Antibody mutations against a Malassezia Roadblock/LAMTOR2 protein

An arginine stands out from a helix rich in acidic residues on our target, a Roadblock/LAMTOR2 domain-containing protein from Malassezia. Nearby lie nonpolar strand residues and several loops. What should an antibody Fv offer such a surface? Every structure and binding change here comes from computer prediction, with no laboratory measurement.

The target: MASAVPRPGEAPDEAVQILAHLTQHRQVRGCVTLTTDGRVLWSGGAAFVAGEGEATDALERVVQFVRDMLDVVTRHVDEVEADDELSLLRVRTKKYELLVTPSQKYVLVVMQEPGSG

The starting antibody: VH: EVQLQESGPSLVKPSQTLSLTCSVTGDSVNMGTWSWIRKFPGNKLEYMGYIGLLAKTHYHPSLKSRISITRDTSKNQYYLQLNSVTTEDTATYYCARGRTAYWGQGTSVTVSS VL: DIVLTQSPATLSVTPGDSVSLSCRASQSIISALHWYQQKSHESPRLLIKYAKKLQSGIPSRFSGSGSGTDFTLSINSVETEDFGMYFCQQSYNVIVTFGGGTKLEIK

Predicted structure:
């Protein structure tokens, strides 16, 4: 796992900081920020960061899942409508929900309780 | 509006590497899917591959040993490298947004001694 | 690889004629079949997506039909600007393939 705490010069932008704050809510299990090349820039919350700041096993599995989903989804979104772009990917399972938001600088991932909204 | 412009050499010698650049305006190369396609003499089209979100690439199986598609987000460009070219690689090369949605103008490349 | 076979290779017609261009896939691609027009010295232009969906800015004289393995592009009352090459393309696989093309030319 790349980091649980941003380094100087890699501080998250305002949107990432807002999502990091959301890890304090009981419905949010964790958040991760990926660079545009898929490297973990920042992670937080108990689902992804253990008590000593170490990455959990779930972080790697969720990141891989997100990489594979984004490849499939964005390949098709580009072909359904011209000039379209994926803004939000939401996956709800029996046990969790992922919210995936790609942007020009980062991919933001929130893992939360199913049905939280 | 998205615009794509190919650039690179028009003549490459056999066994060398063909390197092409696609310059993109009106959209970000780190968002969406960005492709290379070529048209051979005789109007046959071949999809070469793409680079997508998180820099994921997919290549035509016949080219997989020789092709590389990369990008530079600071310049908003993406690139084709095709190694070990032969005269059979002579074609017009297009960059494209999505797999085939918007095409650039194309650039003619001849592989000859 | 999914092979797309277009027929005929050449269609010679007079403006005002109605024509049909065929594309046949080597396996079912459901509806993941798209049609392009390419005129001399131009980049390909998308006409139809997913067998039947006419794209914005394309004249209503163009239409598409078919599913599975057999697909048709129809042009009602061909106009002089319609002459050129027509390609089908499948997106069922990650790596797309194109048909060999049909040349629509003036008789």
């Amino acid at each position: 796992m790349a980091s649980a705490v941003p380094r100087p010069g890699e501080a998250p932008d305002e949107a990432v900081q807002i999502l990091a704050h959301l890890t304090q809510h009981r419905q949010v299990r964790g958040c991760v920020t990926l660079t545009t090349d898929g490297r973990v820039l920042w992670s937080g919350g108990a689902a992804f960061v253990a008590g000593e700041g170490e990455a959990t096993d779930a972080l790697e599995r969720v990141v891989q899942f997100v990489r594979d989903m984004l490849d499939v989804v964005t390949r098709h979104v580009d072909e359904v409508e011209a000039d379209d772009e994926l803004s939000l990917l939401r996956v709800r399972t029996k046990k969790y929900e992922l919210l995936v938001t790609p942007s020009q600088k980062y991919v933001l991932v929130v893992m939360q309780e199913p049905g939280s909204g | 509006e998205v615009q794509l412009q190919e650039s690179g050499p028009s003549l490459v010698k056999p066994s060398q590497t063909l390197s092409l650049t696609c310059s993109v305006t009106g959209d970000s190369v780190n968002m969406g899917t960005w492709s290379w396609i070529r048209k051979f003499p005789g109007n046959k089209l071949e999809y070469m591959g793409y680079i997508g979100l998180l820099a994921k690439t997919h290549y035509h199986p016949s080219l997989k040993s020789r092709i590389s598609i990369t990008r530079d987000t600071s310049k908003n460009q993406y690139y084709l490298q095709l190694n070990s070219v032969t005269t059979e690689d002579t074609a017009t090369y297009y960059c494209a947004r999505g797999r085939t949605a918007y095409w650039g103008q194309g650039t003619s490349v001849t592989v000859s001694s | 690889d999914i092979v797309l076979t277009q027929s005929p290779a050449t269609l010679s017609v007079t403006p005002g004629d109605s024509v049909s261009l065929s594309c046949r896939a080597s396996q079912s691609i459901i509806s993941a079949l798209h049609w392009y027009q390419q005129k001399s010295h131009e980049s390909p232009r998308l006409l139809i997506k997913y067998a039947k969906k006419l794209q914005s800015g394309i004249p209503s004289r163009f239409s598409g039909s078919g599913s599975g393995t057999d697909f048709t592009l129809s042009i009602n009352s061909v106009e002089t600007e319609d002459f050129g090459m027509y390609f089908c393309q499948q997106s069922y696989n990650v790596i797309v393939t194109f048909g060999g093309g049909t040349k629509l030319e003036i008789k």

Numbering runs sequentially along each chain. That arginine is target R75, flanked by target D71, D78 and E79. Each variant is made from the best design so far, the baseline, and compared with it.

Do heavy-chain S to Y at position 28 and T to L at position 33, both in CDR-H1, weaken predicted binding?

Result: No, they strengthen it. Heavy-chain Y28 rests against target Q104, as serine did. Heavy-chain L33 settles against target R75, which threonine only grazed, and plausibly suits the nonpolar stem of that arginine. Either mutation could be responsible, and both enter the baseline.

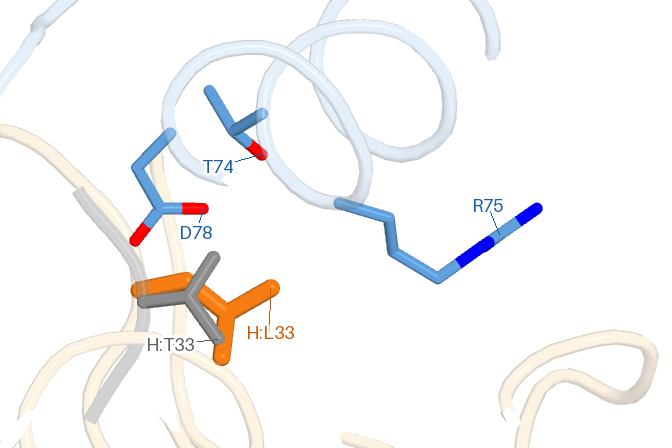
Heavy-chain T to L at position 33 near target T74, R75 and D78, with the old side chain gray, the new one orange and target residues blue. In every panel, a dashed line is a polar contact in that particular model; the discussion ignores those that don't recur across predictions.

Give a verdict on heavy-chain Y to D at position 28, L to I at position 54 and Y to H at position 102: tighter, looser, or the same predicted binding?

Result: Much looser, with no reliable pose. In the baseline, the tyrosines touch target Q104 and D83, while heavy-chain L54 in CDR-H2 nestles among target L34, G38, R67, L70 and V107. Isoleucine branches closer to the backbone and may fit that pocket poorly, though the other mutations could matter as much.

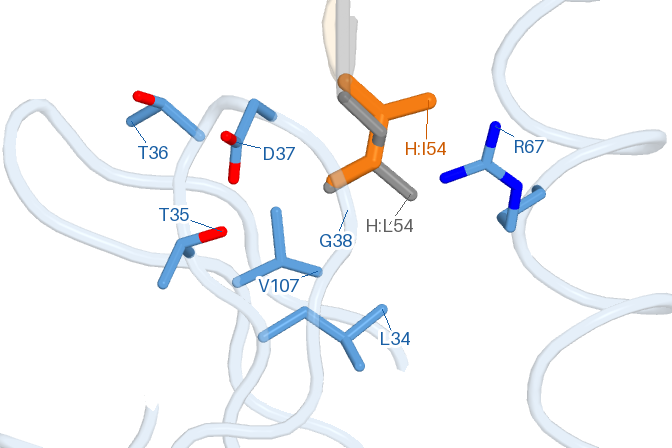
Heavy-chain L to I at position 54, with target L34 through G38, R67 and V107.

Will the target be bound less tightly after heavy-chain Y to T at position 28, L to N at position 33 and R to V at position 97?

Result: Yes, far less tightly in the prediction, and the placement is uncertain. Heavy-chain R97 in CDR-H3 forms a baseline salt bridge with target D78, which valine cannot make. The other mutations put small polar side chains where larger ones met target Q104 and R75.

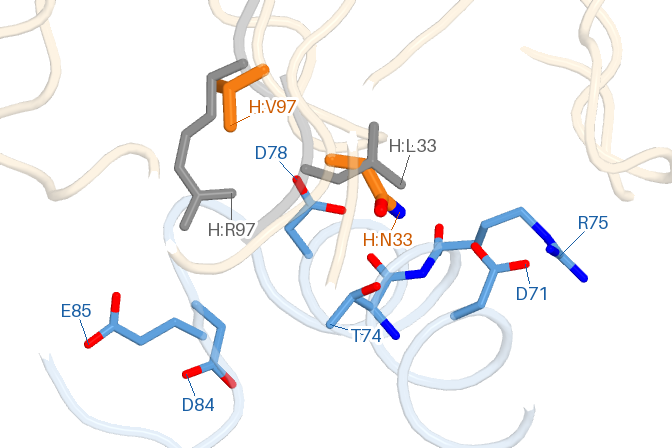
Heavy-chain L to N at position 33 and R to V at position 97, overlaid on the earlier pose near target R75, D78 and D84.

Do heavy-chain R to L at position 97 and light-chain Y to D at position 50 weaken predicted binding?

Result: Yes, greatly, and no convincing complex emerges. Leucine gives up the salt bridge to target D78. In CDR-L2, aspartate replaces a hydrogen-bond partner of target E79 with a like charge. Both changes probably make this acidic patch less welcoming.

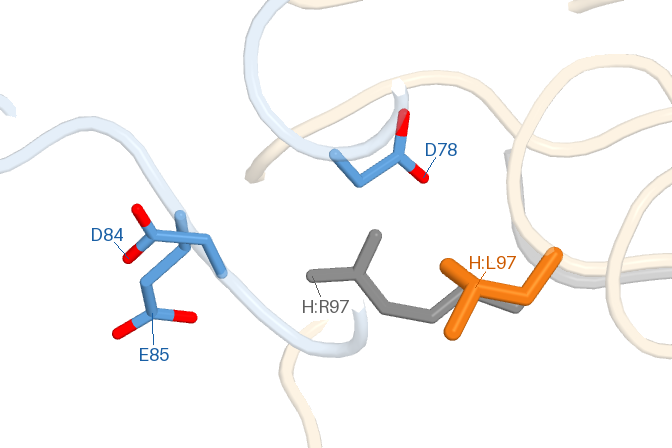
Heavy-chain R to L at position 97, overlaid on the earlier pose beside target D78, D84 and E85.

What is the verdict on heavy-chain N to L at position 30, H to N at position 58 and R to T at position 99: tighter, looser, or the same?

Result: Much looser, as modelled, with no dependable pose. In the baseline, heavy-chain N30 hydrogen-bonds to the backbone of target S103 and Q104, heavy-chain H58 bonds to target D71, and heavy-chain R99 pairs with target E79. Losing any of these polar links could contribute.

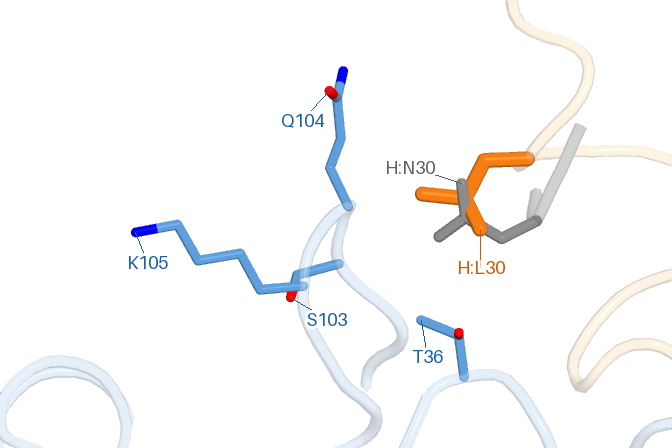
Heavy-chain N to L at position 30, near target T36, S103, Q104 and K105.

Will the target be bound less tightly after heavy-chain A to Y at position 55 and light-chain S to G at position 91?

Result: Yes, less tightly, by prediction. Tyrosine meets target D37 as alanine did, and glycine, like serine, only brushes target E79. Elsewhere some packing is gained, but the heavy-chain R97 salt bridge and light-chain hydrogen bonds to target D78 and E79 disappear. Those indirect losses may explain the decline.

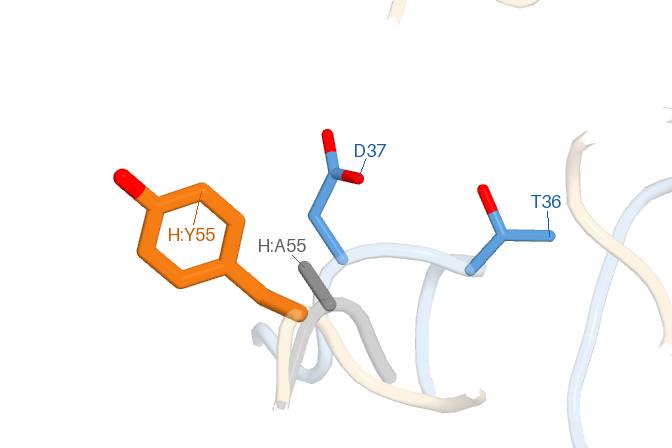
Heavy-chain A to Y at position 55, beside target T36 and D37.

Do heavy-chain L to D at position 33 and R to N at position 99 weaken predicted binding?

Result: Yes, severely, leaving no trustworthy pose. Aspartate might seem a natural partner for target R75, but it replaces nonpolar contact and brings negative charge toward an acidic helix. Asparagine also forfeits the salt bridge to target E79, so the two effects cannot be separated.

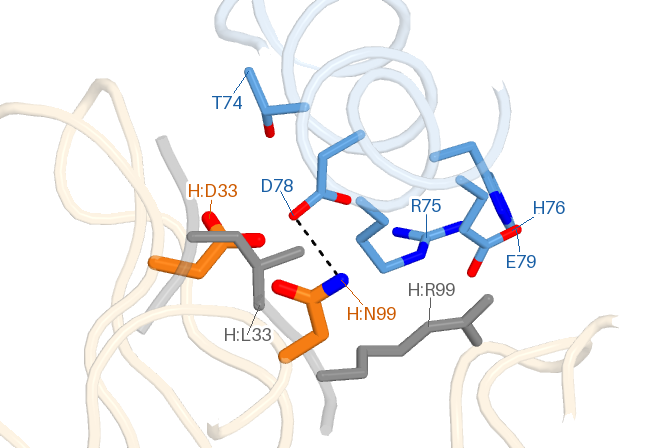
Heavy-chain L to D at position 33 and R to N at position 99, along target T74, R75, H76, D78 and E79.

Your verdict on heavy-chain N to T at position 30, heavy-chain G to R at position 32 and light-chain V to S at position 94: tighter, looser, or the same?

Result: Predicted to be tighter. Where glycine made no steady contact, heavy-chain R32 forms a salt bridge with target E85 and hydrogen-bonds to the backbone of target D83 and D84. Heavy-chain T30 keeps the bond to target Q104, and light-chain S94 still touches target R75. Heavy-chain K56 gains a salt bridge to target D68, while heavy-chain R97 switches from target D78 to D83. The new arginine is an appealing but untested explanation. All three mutations join the baseline.

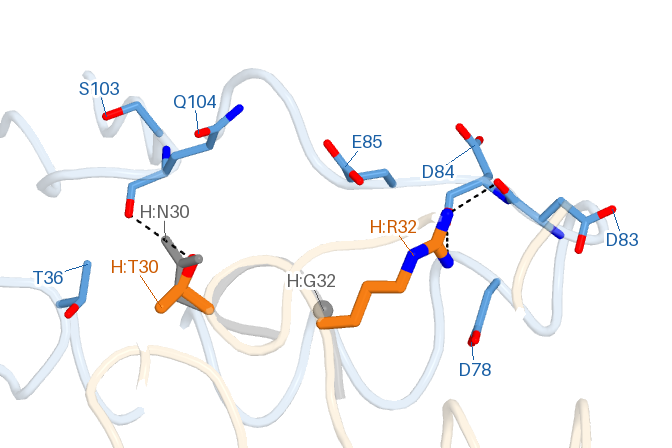
Heavy-chain N to T at position 30 and G to R at position 32, with target T36, D83, D84, E85 and Q104.

Will the target be bound less tightly after heavy-chain K to Y at position 56 and light-chain S to T at position 91?

Result: Yes, the prediction is far weaker. Tyrosine still touches target D71 but loses lysine's contact with target R67 and its salt bridge to target D68. Light-chain position 91 remains at the fringe, so the lysine's removal is the likelier cause.

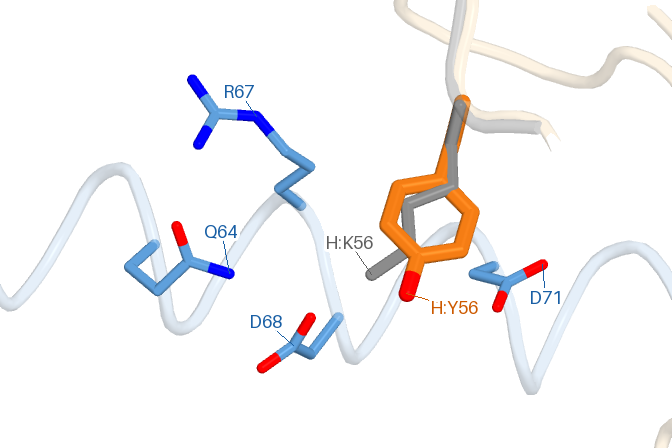
Heavy-chain K to Y at position 56, near target Q64, R67, D68 and D71.

Do heavy-chain T to I at position 30 and L to H at position 54 weaken predicted binding?

Result: Yes, sharply, and the antibody cannot be placed with confidence. Isoleucine removes a hydroxyl beside target T36 and Q104. Histidine offers a polar ring to the largely nonpolar pocket around target L34, L70 and V107. Either could be a mismatch.

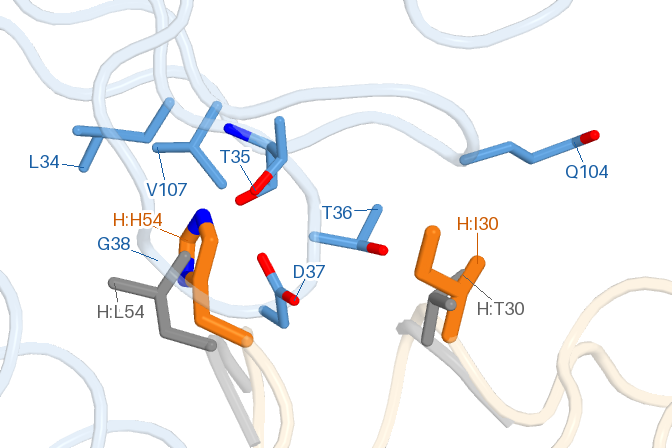
Heavy-chain T to I at position 30 and L to H at position 54, overlaid on the earlier pose near target L34, T36, Q104 and V107.

Give a verdict on heavy-chain L to M at position 53, H to K at position 58 and A to H at position 101: tighter, looser, or the same?

Result: About the same predicted binding. Methionine preserves leucine's contacts with target L70, T74 and P102. Lysine turns a hydrogen bond with target D71 into a salt bridge, but approaches positive target R75, perhaps cancelling the benefit. Histidine reaches target E79, where alanine only skimmed target D78. The baseline stays.

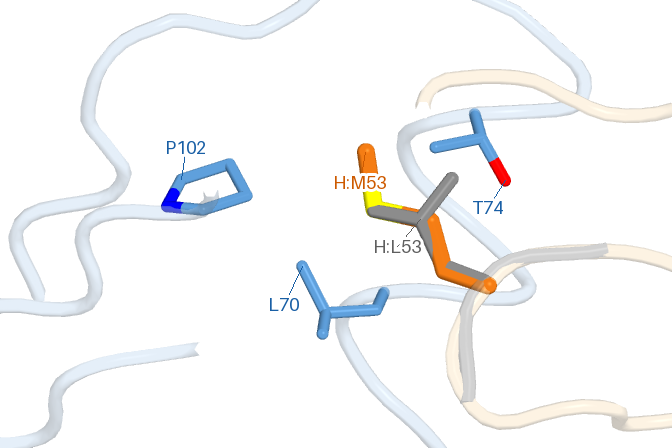
Heavy-chain L to M at position 53, among target L70, T74 and P102.

Will the target be bound less tightly after heavy-chain L to I at position 33 and light-chain K to R at position 49?

Result: No, it is predicted to be bound more tightly. Heavy-chain I33 lies against target T74 as well as R75. Light-chain R49, in the framework, keeps contact with target E79 but loses lysine's hydrogen bond to the backbone of target D78. A snugger fit of isoleucine on the helix may be the reason, though neither mutation is tried alone. Both are carried forward.

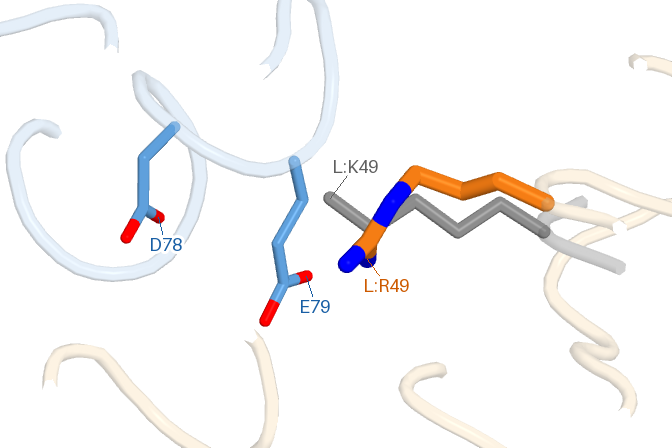
Light-chain K to R at position 49, beside target D78 and E79.

Do heavy-chain I to Q at position 33 and L to Y at position 54 weaken predicted binding?

Result: Yes, by a wide margin, with no credible pose. Glutamine makes the contact with target T74 and R75 more polar, and tyrosine may be too bulky for the pocket by target L34 and L70.

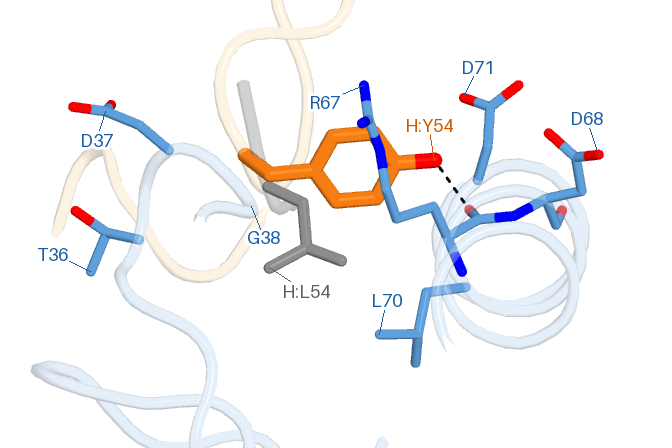
Heavy-chain L to Y at position 54, near target T36, D37, G38, R67 and L70.

Tighter, looser, or the same: what is your verdict on heavy-chain M to A at position 31, R to H at position 32 and L to F at position 53?

Result: Looser, in the computed complex. Alanine abandons methionine's contacts with target P102, S103 and Q104. Histidine hydrogen-bonds to target E85 but lacks arginine's salt bridge and its bonds to the backbone of target D83 and D84. Phenylalanine keeps leucine's partners, so the other two mutations are the stronger suspects.

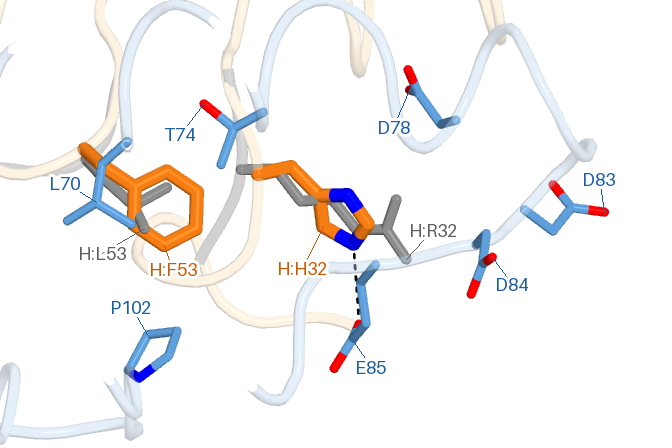
Heavy-chain R to H at position 32 and L to F at position 53, with target L70, T74, D83, D84, E85 and P102.

Will the target be bound less tightly after heavy-chain R to H at position 32, A to Q at position 55 and A to R at position 101?

Result: Yes, weaker binding is expected. Histidine again makes fewer links to the acidic loop. Glutamine touches target D37, but the backbone hydrogen bond to target T36 is lost. The new arginine meets target A82 without finding a salt bridge. The shared histidine may explain both this decline and the previous one.

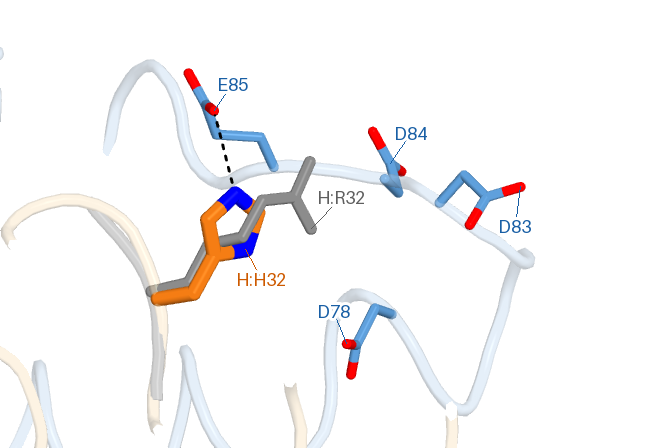
Heavy-chain R to H at position 32, facing target D78, D83, D84 and E85.

The best design overall is the baseline containing heavy-chain Y28, T30, R32 and I33 with light-chain R49 and S94. Its modelled interface is confident, and its predicted binding is far better than at the start.

Its sequence: VH: EVQLQESGPSLVKPSQTLSLTCSVTGDYVTMRIWSWIRKFPGNKLEYMGYIGLLAKTHYHPSLKSRISITRDTSKNQYYLQLNSVTTEDTATYYCARGRTAYWGQGTSVTVSS VL: DIVLTQSPATLSVTPGDSVSLSCRASQSIISALHWYQQKSHESPRLLIRYAKKLQSGIPSRFSGSGSGTDFTLSINSVETEDFGMYFCQQSYNSIVTFGGGTKLEIK

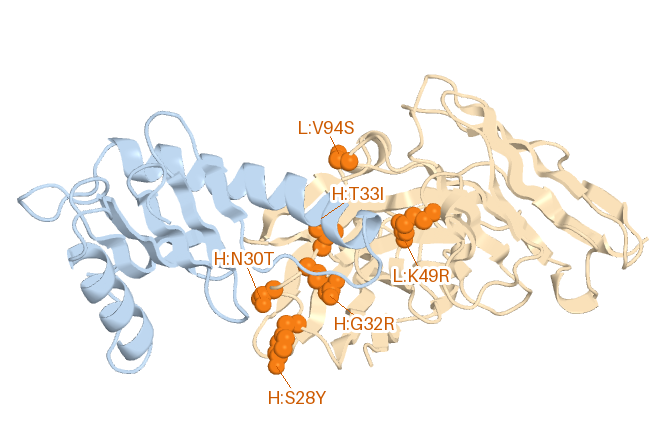
The final complex, with the target pale blue, the antibody pale orange and side chains that differ from the start shown as orange spheres.

So what does this target want? Since mutations came in groups, each preference is an inference. The predictions favor nonpolar heavy-chain contacts: L54 in the pocket by target L34, L70 and V107, I33 against target T74 and R75, M31 by target P102, and leucine or methionine at position 53. Around these they favor positive charges, with heavy-chain R32, K56, R97 and R99 facing target E85, D68, D83 and E79 respectively. A small polar residue at heavy-chain position 30 suits the backbone of target Q104.

They argue against removing those positive charges, adding acids near the acidic helix, making heavy-chain position 33 polar, enlarging heavy-chain A55, or replacing heavy-chain L54, even with isoleucine.